Side-chain swaps in a minibinder against a nucleoside diphosphate kinase regulator

The starting design is a helical minibinder of 67 residues that rests mainly by its first two helices on the nucleoside diphosphate kinase regulator of Betaproteobacteria. All structures and changes in binding described here are predictions, not measurements.

Target sequence: MNQNIHSRQGFPGETTDHEPPVVSSADLLRLRQWPLSDELADEIDRAIVVPQELVPDDVVTMHTRCTYIDEVTGTQREIELVYPDEADPARGRISVLTPVGSALLGLRVGQEIAWNFPDGSVRCLKIASVNRSPR

Starting binder sequence: PNYDEMTINELLDYIDLVPQGYINKYEKELRRYRRKAKTEKGKREYREFLVKFLKDFDKEFPKYFGR

The two are predicted to dock like this:
Amino acid sequence: MNQNIHSRQGFPGETTDHEPPVVSSADLLRLRQWPLSDELADEIDRAIVVPQELVPDDVVTMHTRCTYIDEVTGTQREIELVYPDEADPARGRISVLTPVGSALLGLRVGQEIAWNFPDGSVRCLKIASVNRSPR
Amino acid sequence: PNYDEMTINELLDYIDLVPQGYINKYEKELRRYRRKAKTEKGKREYREFLVKFLKDFDKEFPKYFGR
């Protein structure tokens, strides 16, 4: 059986066609302290892992604010991706272990992802911006 | 938030922010109600389930979405 390095030619969803997420090595180690969903674990298995200081400025990473668009519902929301013990949705701090948070980790501005949501729907989320406000 | 006044899509926007581990307990019910939401009766039942889901979640985690 001949396996090609081009993983797979996804003809239905866009999840098989999107670039691997970029995740820092520090974030990866800390994420492993939590029970990851099967979908997030699979995405992290594909991740390009880099040192924290090398994560590009336009990538959604832990503790960075971003704005995303759900292109199916029209929702546009600004959030900050955080670990579960830091969640504060009233202030836009959304756990990476939520459906939205899991879908967005490691994506870059302009990137879209089709993500399976728990009700069985597939939604297309797009990163509109990443805000580089932290000092 | 007043879940009783929300549409299905607005309720799902809140559920999307709920911890995955909590949602997983109801995954089969969520899928079942969504499948049946092809009729007006099914949509009403789905919406009622989503409202109950979020109200129960707020009871268990009252500060999660704020007060």

On the binder's first helix, N9 lies against target T73, and L17 against target R77 and I94. Binder D13 hydrogen bonds to target T75, and both it and binder D16 form salt bridges with target R123 while sitting near the like charge of target D70. On the second helix, Q20 makes a backbone hydrogen bond with target L97, I23 touches target P99 and P118, and L30, R31 and R34 gather around the target loop from D119 to S121. Y46, on the third helix, hydrogen bonds to target D119, and Y64 and F65 in the binder's tail meet target P89.

The first mutant, D16F, shows a decline in predicted affinity from the starting design. Besides its salt bridge, the aspartate lies against target V100 and F117 and shares a backbone hydrogen bond with V100. The phenylalanine mutant cannot be placed reliably, but its ring may be too bulky for a site where the two backbones come so close.

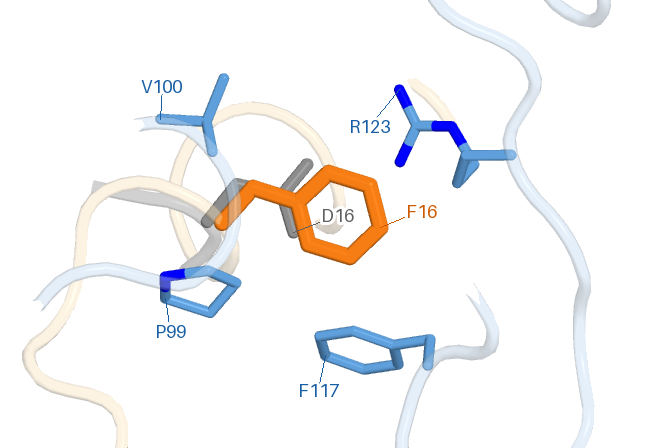
D16F is shown with the old side chain in gray, the new one in orange, and target P99, V100, F117 and R123 in blue. Throughout, dashed lines are the polar contacts of just the one model drawn; the text counts only contacts that most of the models share.

I23L, on the second helix, is predicted to disfavor complex formation. Isoleucine sits against target P99 and P118, whereas the leucine mutant has no dependable bound structure. The two residues are equal in size and both nonpolar, so the position of the branch probably matters to the fit against these rings.

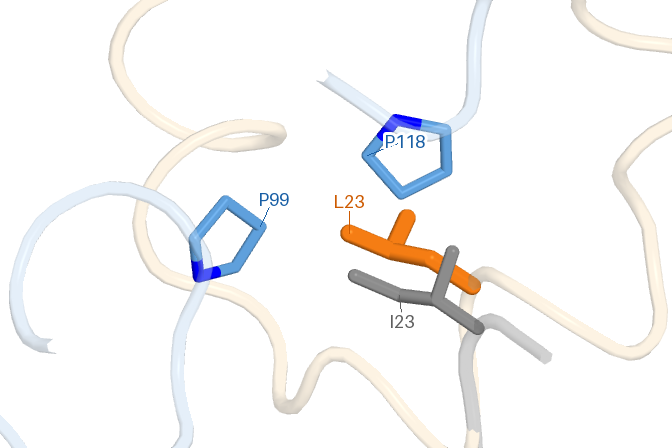
The I23L swap is shown beside target P99 and P118.

For modelled binding to the target, Q20G is very harmful. Glutamine holds target L97 through the backbone, a bond that glycine could in principle keep, yet the mutant's placement is uncertain. Glycine's flexibility may loosen this end of the second helix, and it offers no side chain to the nearby surface.

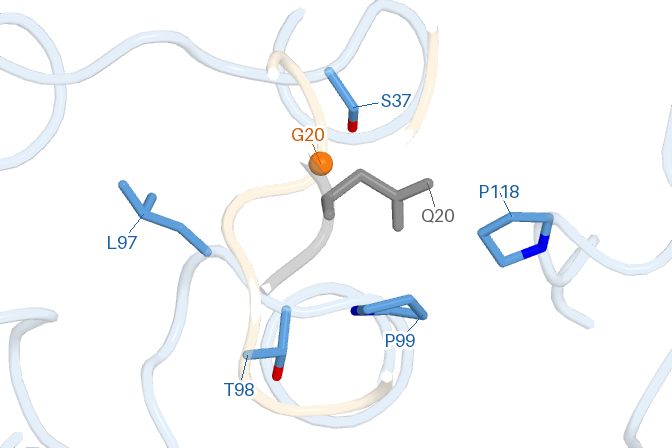
Q20G is shown with target S37, L97, T98, P99 and P118.

L30E seems to hurt predicted binding badly. The leucine, on the second helix, rests against target D119. No trustworthy arrangement emerges for glutamate, but repulsion between its carboxylate and that of D119 is a reasonable explanation.

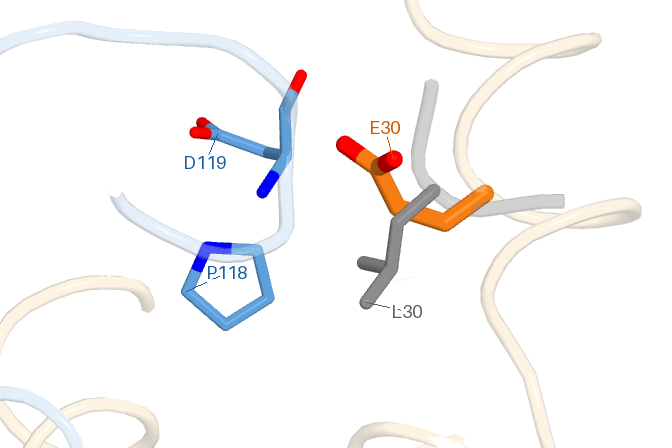
The L30E mutant is laid onto the earlier design's pose, beside target P118 and D119.

With D16A on the binder, computed affinity increases relative to the starting design. Alanine keeps the backbone hydrogen bond with target V100, gives up the salt bridge to R123 and the packing against V100 and F117, and removes a negative charge near target D70. Elsewhere, binder L12 and I15 now reach target F117 and binder E27 meets target P118, while binder R31 leaves target G120. Less repulsion and a closer seating of the first helix may together outweigh the lost salt bridge. This mutant becomes the best design so far, and D16A is carried forward.

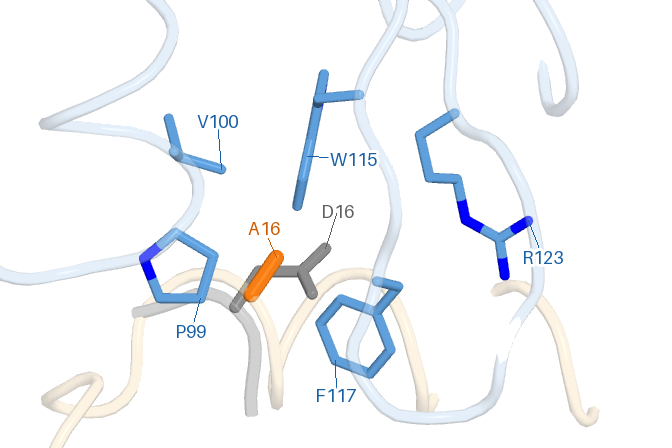
D16A is shown among target P99, V100, W115, F117 and R123.

A16T brings a steep decline in predicted affinity from the best design so far. Threonine retains the backbone bond with target V100 and adds contact with V100 and F117, so the contacts alone do not explain the loss. Its branched side chain may crowd the site, and it generally suits a helix less well than alanine.

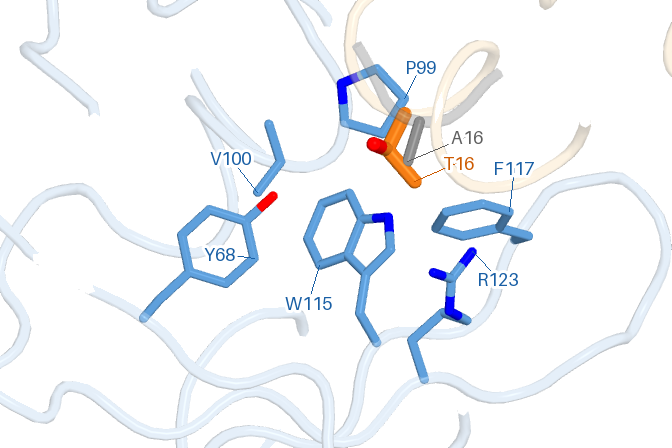
A16T is shown with target Y68, P99, V100, W115, F117 and R123.

L30N is expected to disfavor complex formation strongly. Leucine's contact with target D119 gives way to a complex that cannot be modelled with confidence. Since asparagine is neutral, charge repulsion cannot account for both swaps at this position, and the shared cause may be the loss of a nonpolar side chain that packs well.

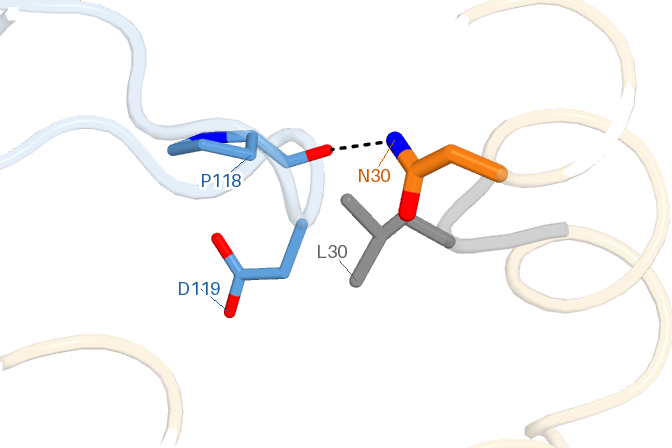
The L30N swap is shown next to target P118 and D119.

In the prediction, A16E is highly detrimental to binding. Alanine allows the backbone bond with target V100, while the glutamate mutant finds no well-defined position. The swap probably returns a negative charge to the neighborhood of target D70, on a longer side chain than the site easily holds.

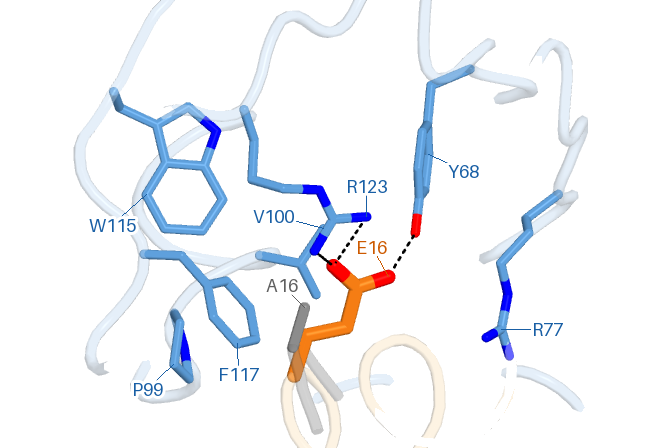
A16E is shown amid target residues including Y68, R77, V100, F117 and R123.

Y64L, in the binder's tail, appears to do great damage to computed binding. In the best design so far, the tyrosine lies against target P89 and makes a backbone hydrogen bond with target A90. The mutant's contacts are unresolved. Aromatic rings often stack well on proline, and leucine may lack the flat face needed to hold the tail there.

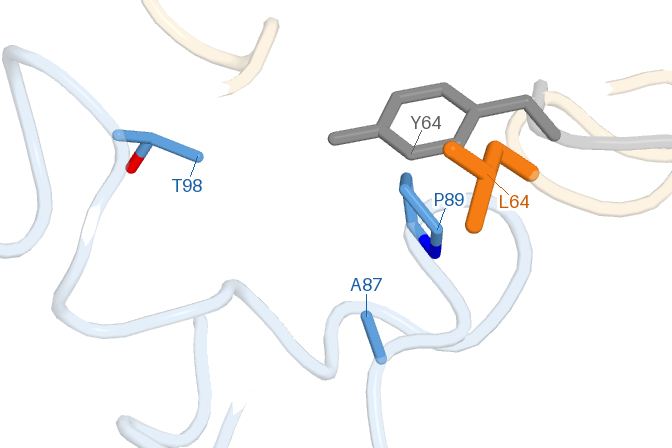
Y64L is shown near target A87, P89 and T98.

The R34I mutant has a much lower predicted affinity than the best design so far. Arginine extends from the second helix to target D119 and S121, and with isoleucine no reliable complex is obtained. A branched hydrocarbon is plausibly a poor partner for this polar, acidic loop, as it offers neither positive charge nor side-chain hydrogen bonds.

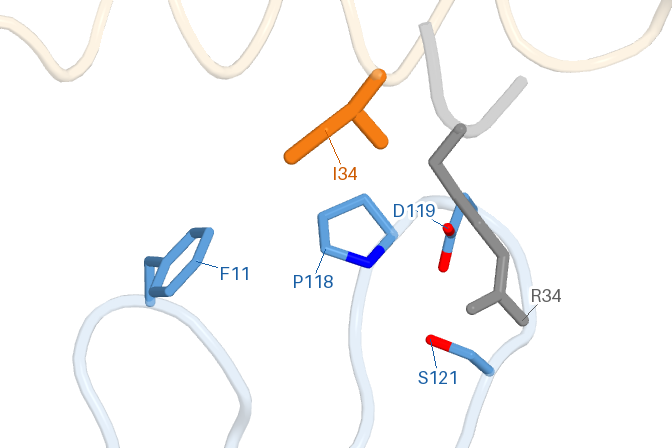
R34I is shown with target F11, P118, D119 and S121.

I23M registers a large drop in modelled affinity. Isoleucine's seat against target P99 and P118 is replaced by an uncertain arrangement. Methionine is nonpolar too, but longer and more flexible, which supports the inference from leucine that this site selects for shape as well as hydrophobicity.

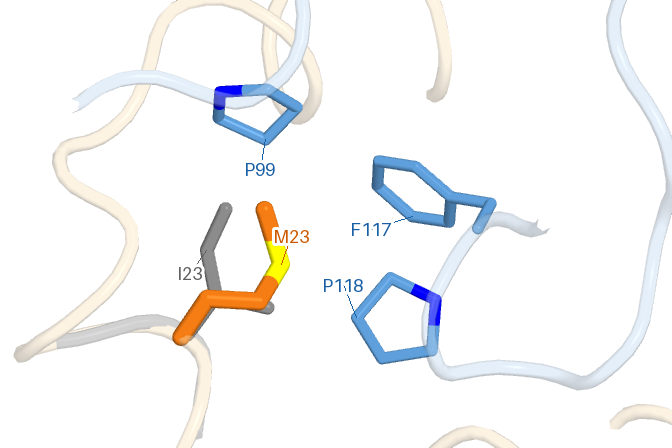
The I23M mutant is laid onto the earlier design's pose, beside target P99, F117 and P118.

A16R is predicted to work strongly against complex formation. Whether the backbone bond with target V100 survives is unclear, because the mutant has no convincing placement. Arginine could be repelled by target R123, but size is the simpler reading, since aromatic, polar, acidic and basic residues all fare worse here than alanine.

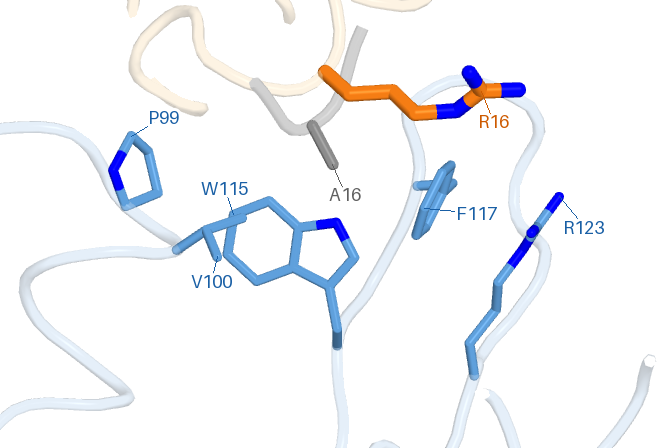
A16R is shown among target P99, V100, W115, F117 and R123.

For computed binding, D13N is very costly. The aspartate touches and hydrogen bonds to target T75, close to target D70. With asparagine the binder shifts, and the residue instead lies against target P99 and V100 and bonds to the V100 backbone. Binder L12 and I15 lose target F117, and binder L17 loses target R77. The aspartate thus seems to keep the first helix in register, despite the like charge nearby.

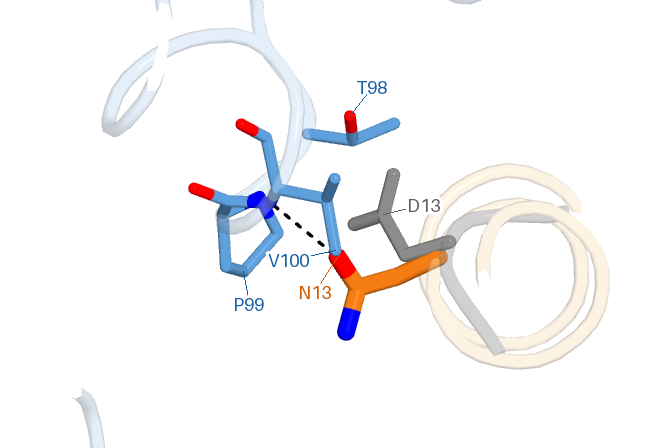
D13N is shown with the old binder laid onto the new pose, beside target T98, P99 and V100.

V18N looks to weaken predicted binding severely. The valine, in the loop between the first two helices, only grazes target T98 and P99, and the mutant cannot be positioned with any certainty. Such slight contact does not explain so large a loss, although valine may help to shape the binder's own turn.

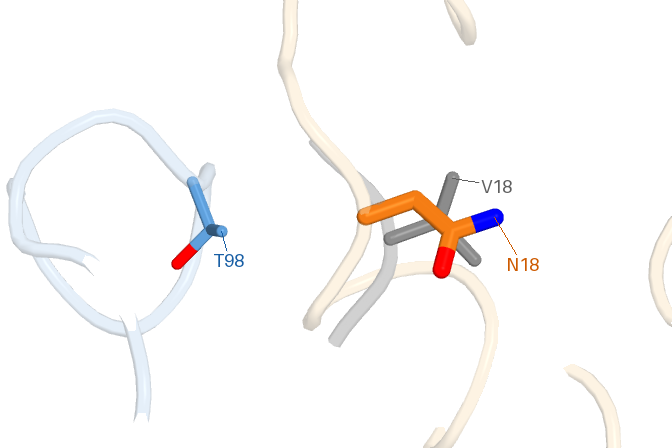
The V18N swap is shown beside target T98.

With R34S, expected affinity decreases relative to the best design so far. Serine still touches target D119 and makes a hydrogen bond to its backbone, but lacks arginine's contact with target S121. That polar bond may be why serine costs less than isoleucine, while still falling short of arginine's reach and charge.

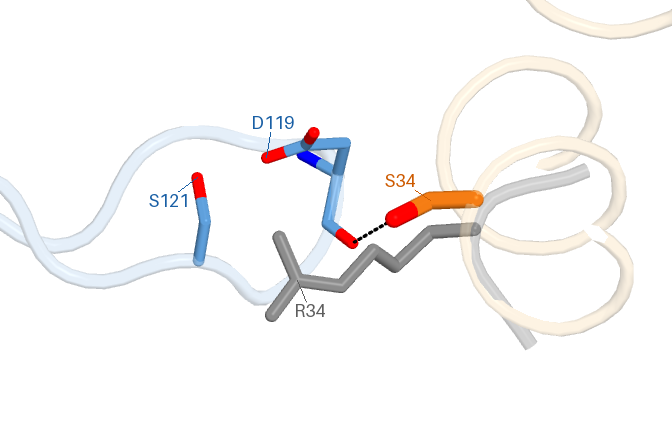
R34S is shown with target D119 and S121.

D13L gives a sharp decline in predicted affinity. Leucine's side chain cannot reproduce the aspartate's hydrogen bond to target T75, and no credible bound arrangement is found. As both a polar and a nonpolar replacement do badly, the carboxylate itself is probably what counts.

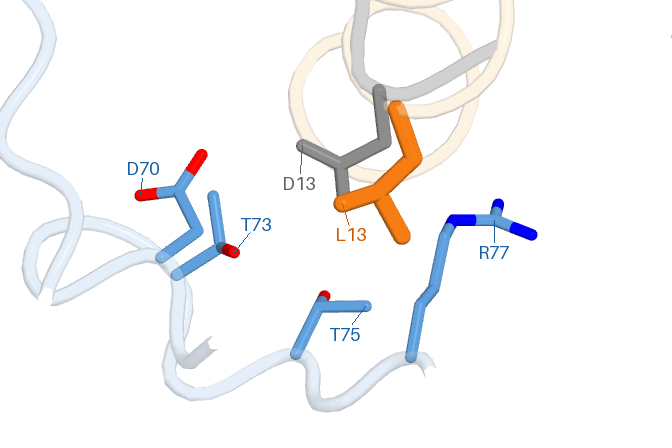
The D13L mutant is laid onto the earlier design's pose, near target D70, T73, T75 and R77.

Q20Y is predicted to favor complex formation. Tyrosine keeps glutamine's backbone hydrogen bond with target L97, settles against target S37, L97, T98, P99 and P118, and hydrogen bonds to target W115. Binder R34 also gains contact with target G120, while binder E27 parts from target P118. The ring appears to fill space that glutamine leaves unused, with a polar tip suited to the tryptophan. The swap is kept.

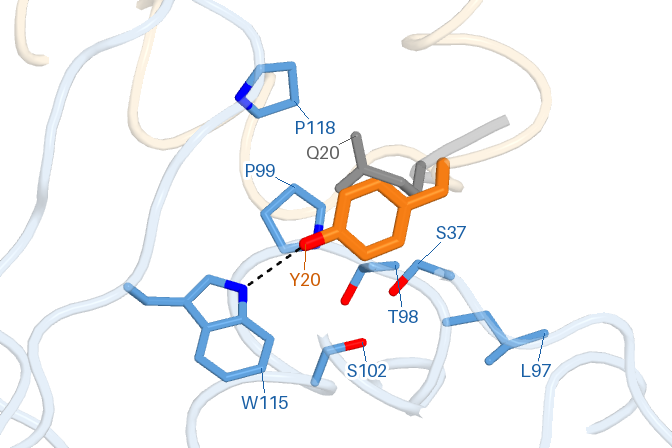
Q20Y is shown among target S37, L97, T98, P99, S102, W115 and P118.

The best design of the series carries D16A and Q20Y. Its predicted binding is far better than that of the starting design, and its interface is modelled with confidence.

Its sequence is: PNYDEMTINELLDYIALVPYGYINKYEKELRRYRRKAKTEKGKREYREFLVKFLKDFDKEFPKYFGR

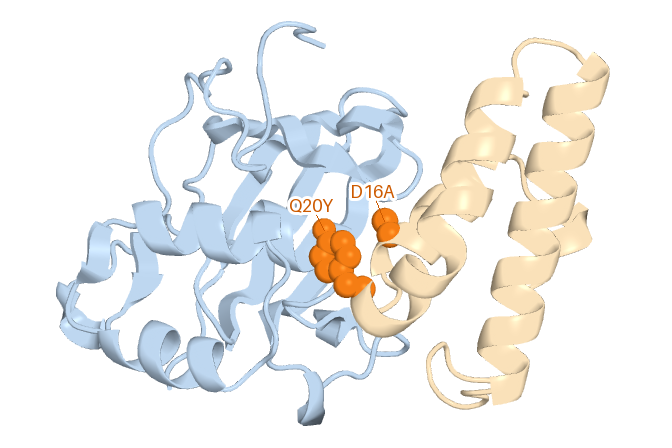
The whole final complex is shown with the target in pale blue, the binder in pale orange, and the side chains changed by D16A and Q20Y as orange spheres.

Against this target, the predictions favor a binder that fits closely over target L97 to V100 and W115 to P118. That calls for a very small residue, alanine, at binder position 16, a ring that can also hydrogen bond, tyrosine, at 20, and the particular shape of isoleucine at 23. Around this center they favor aspartate at binder position 13, which in the best design engages target T75 and R123, leucine at 30 and arginine at 34 against the target's D119 loop, valine at 18, and tyrosine at 64 against target P89.

The predictions argue against bulk or charge at binder position 16, glycine at 20, leucine or methionine at 23, and polar replacements at 18 and 30. They also discourage shortening the arginine at 34, removing the ring at 64, or neutralizing the acid at 13. A nearby like charge is therefore not reason enough to remove a residue: binder D13 and D16 both start close to target D70, yet only at 16 does a replacement improve predicted binding.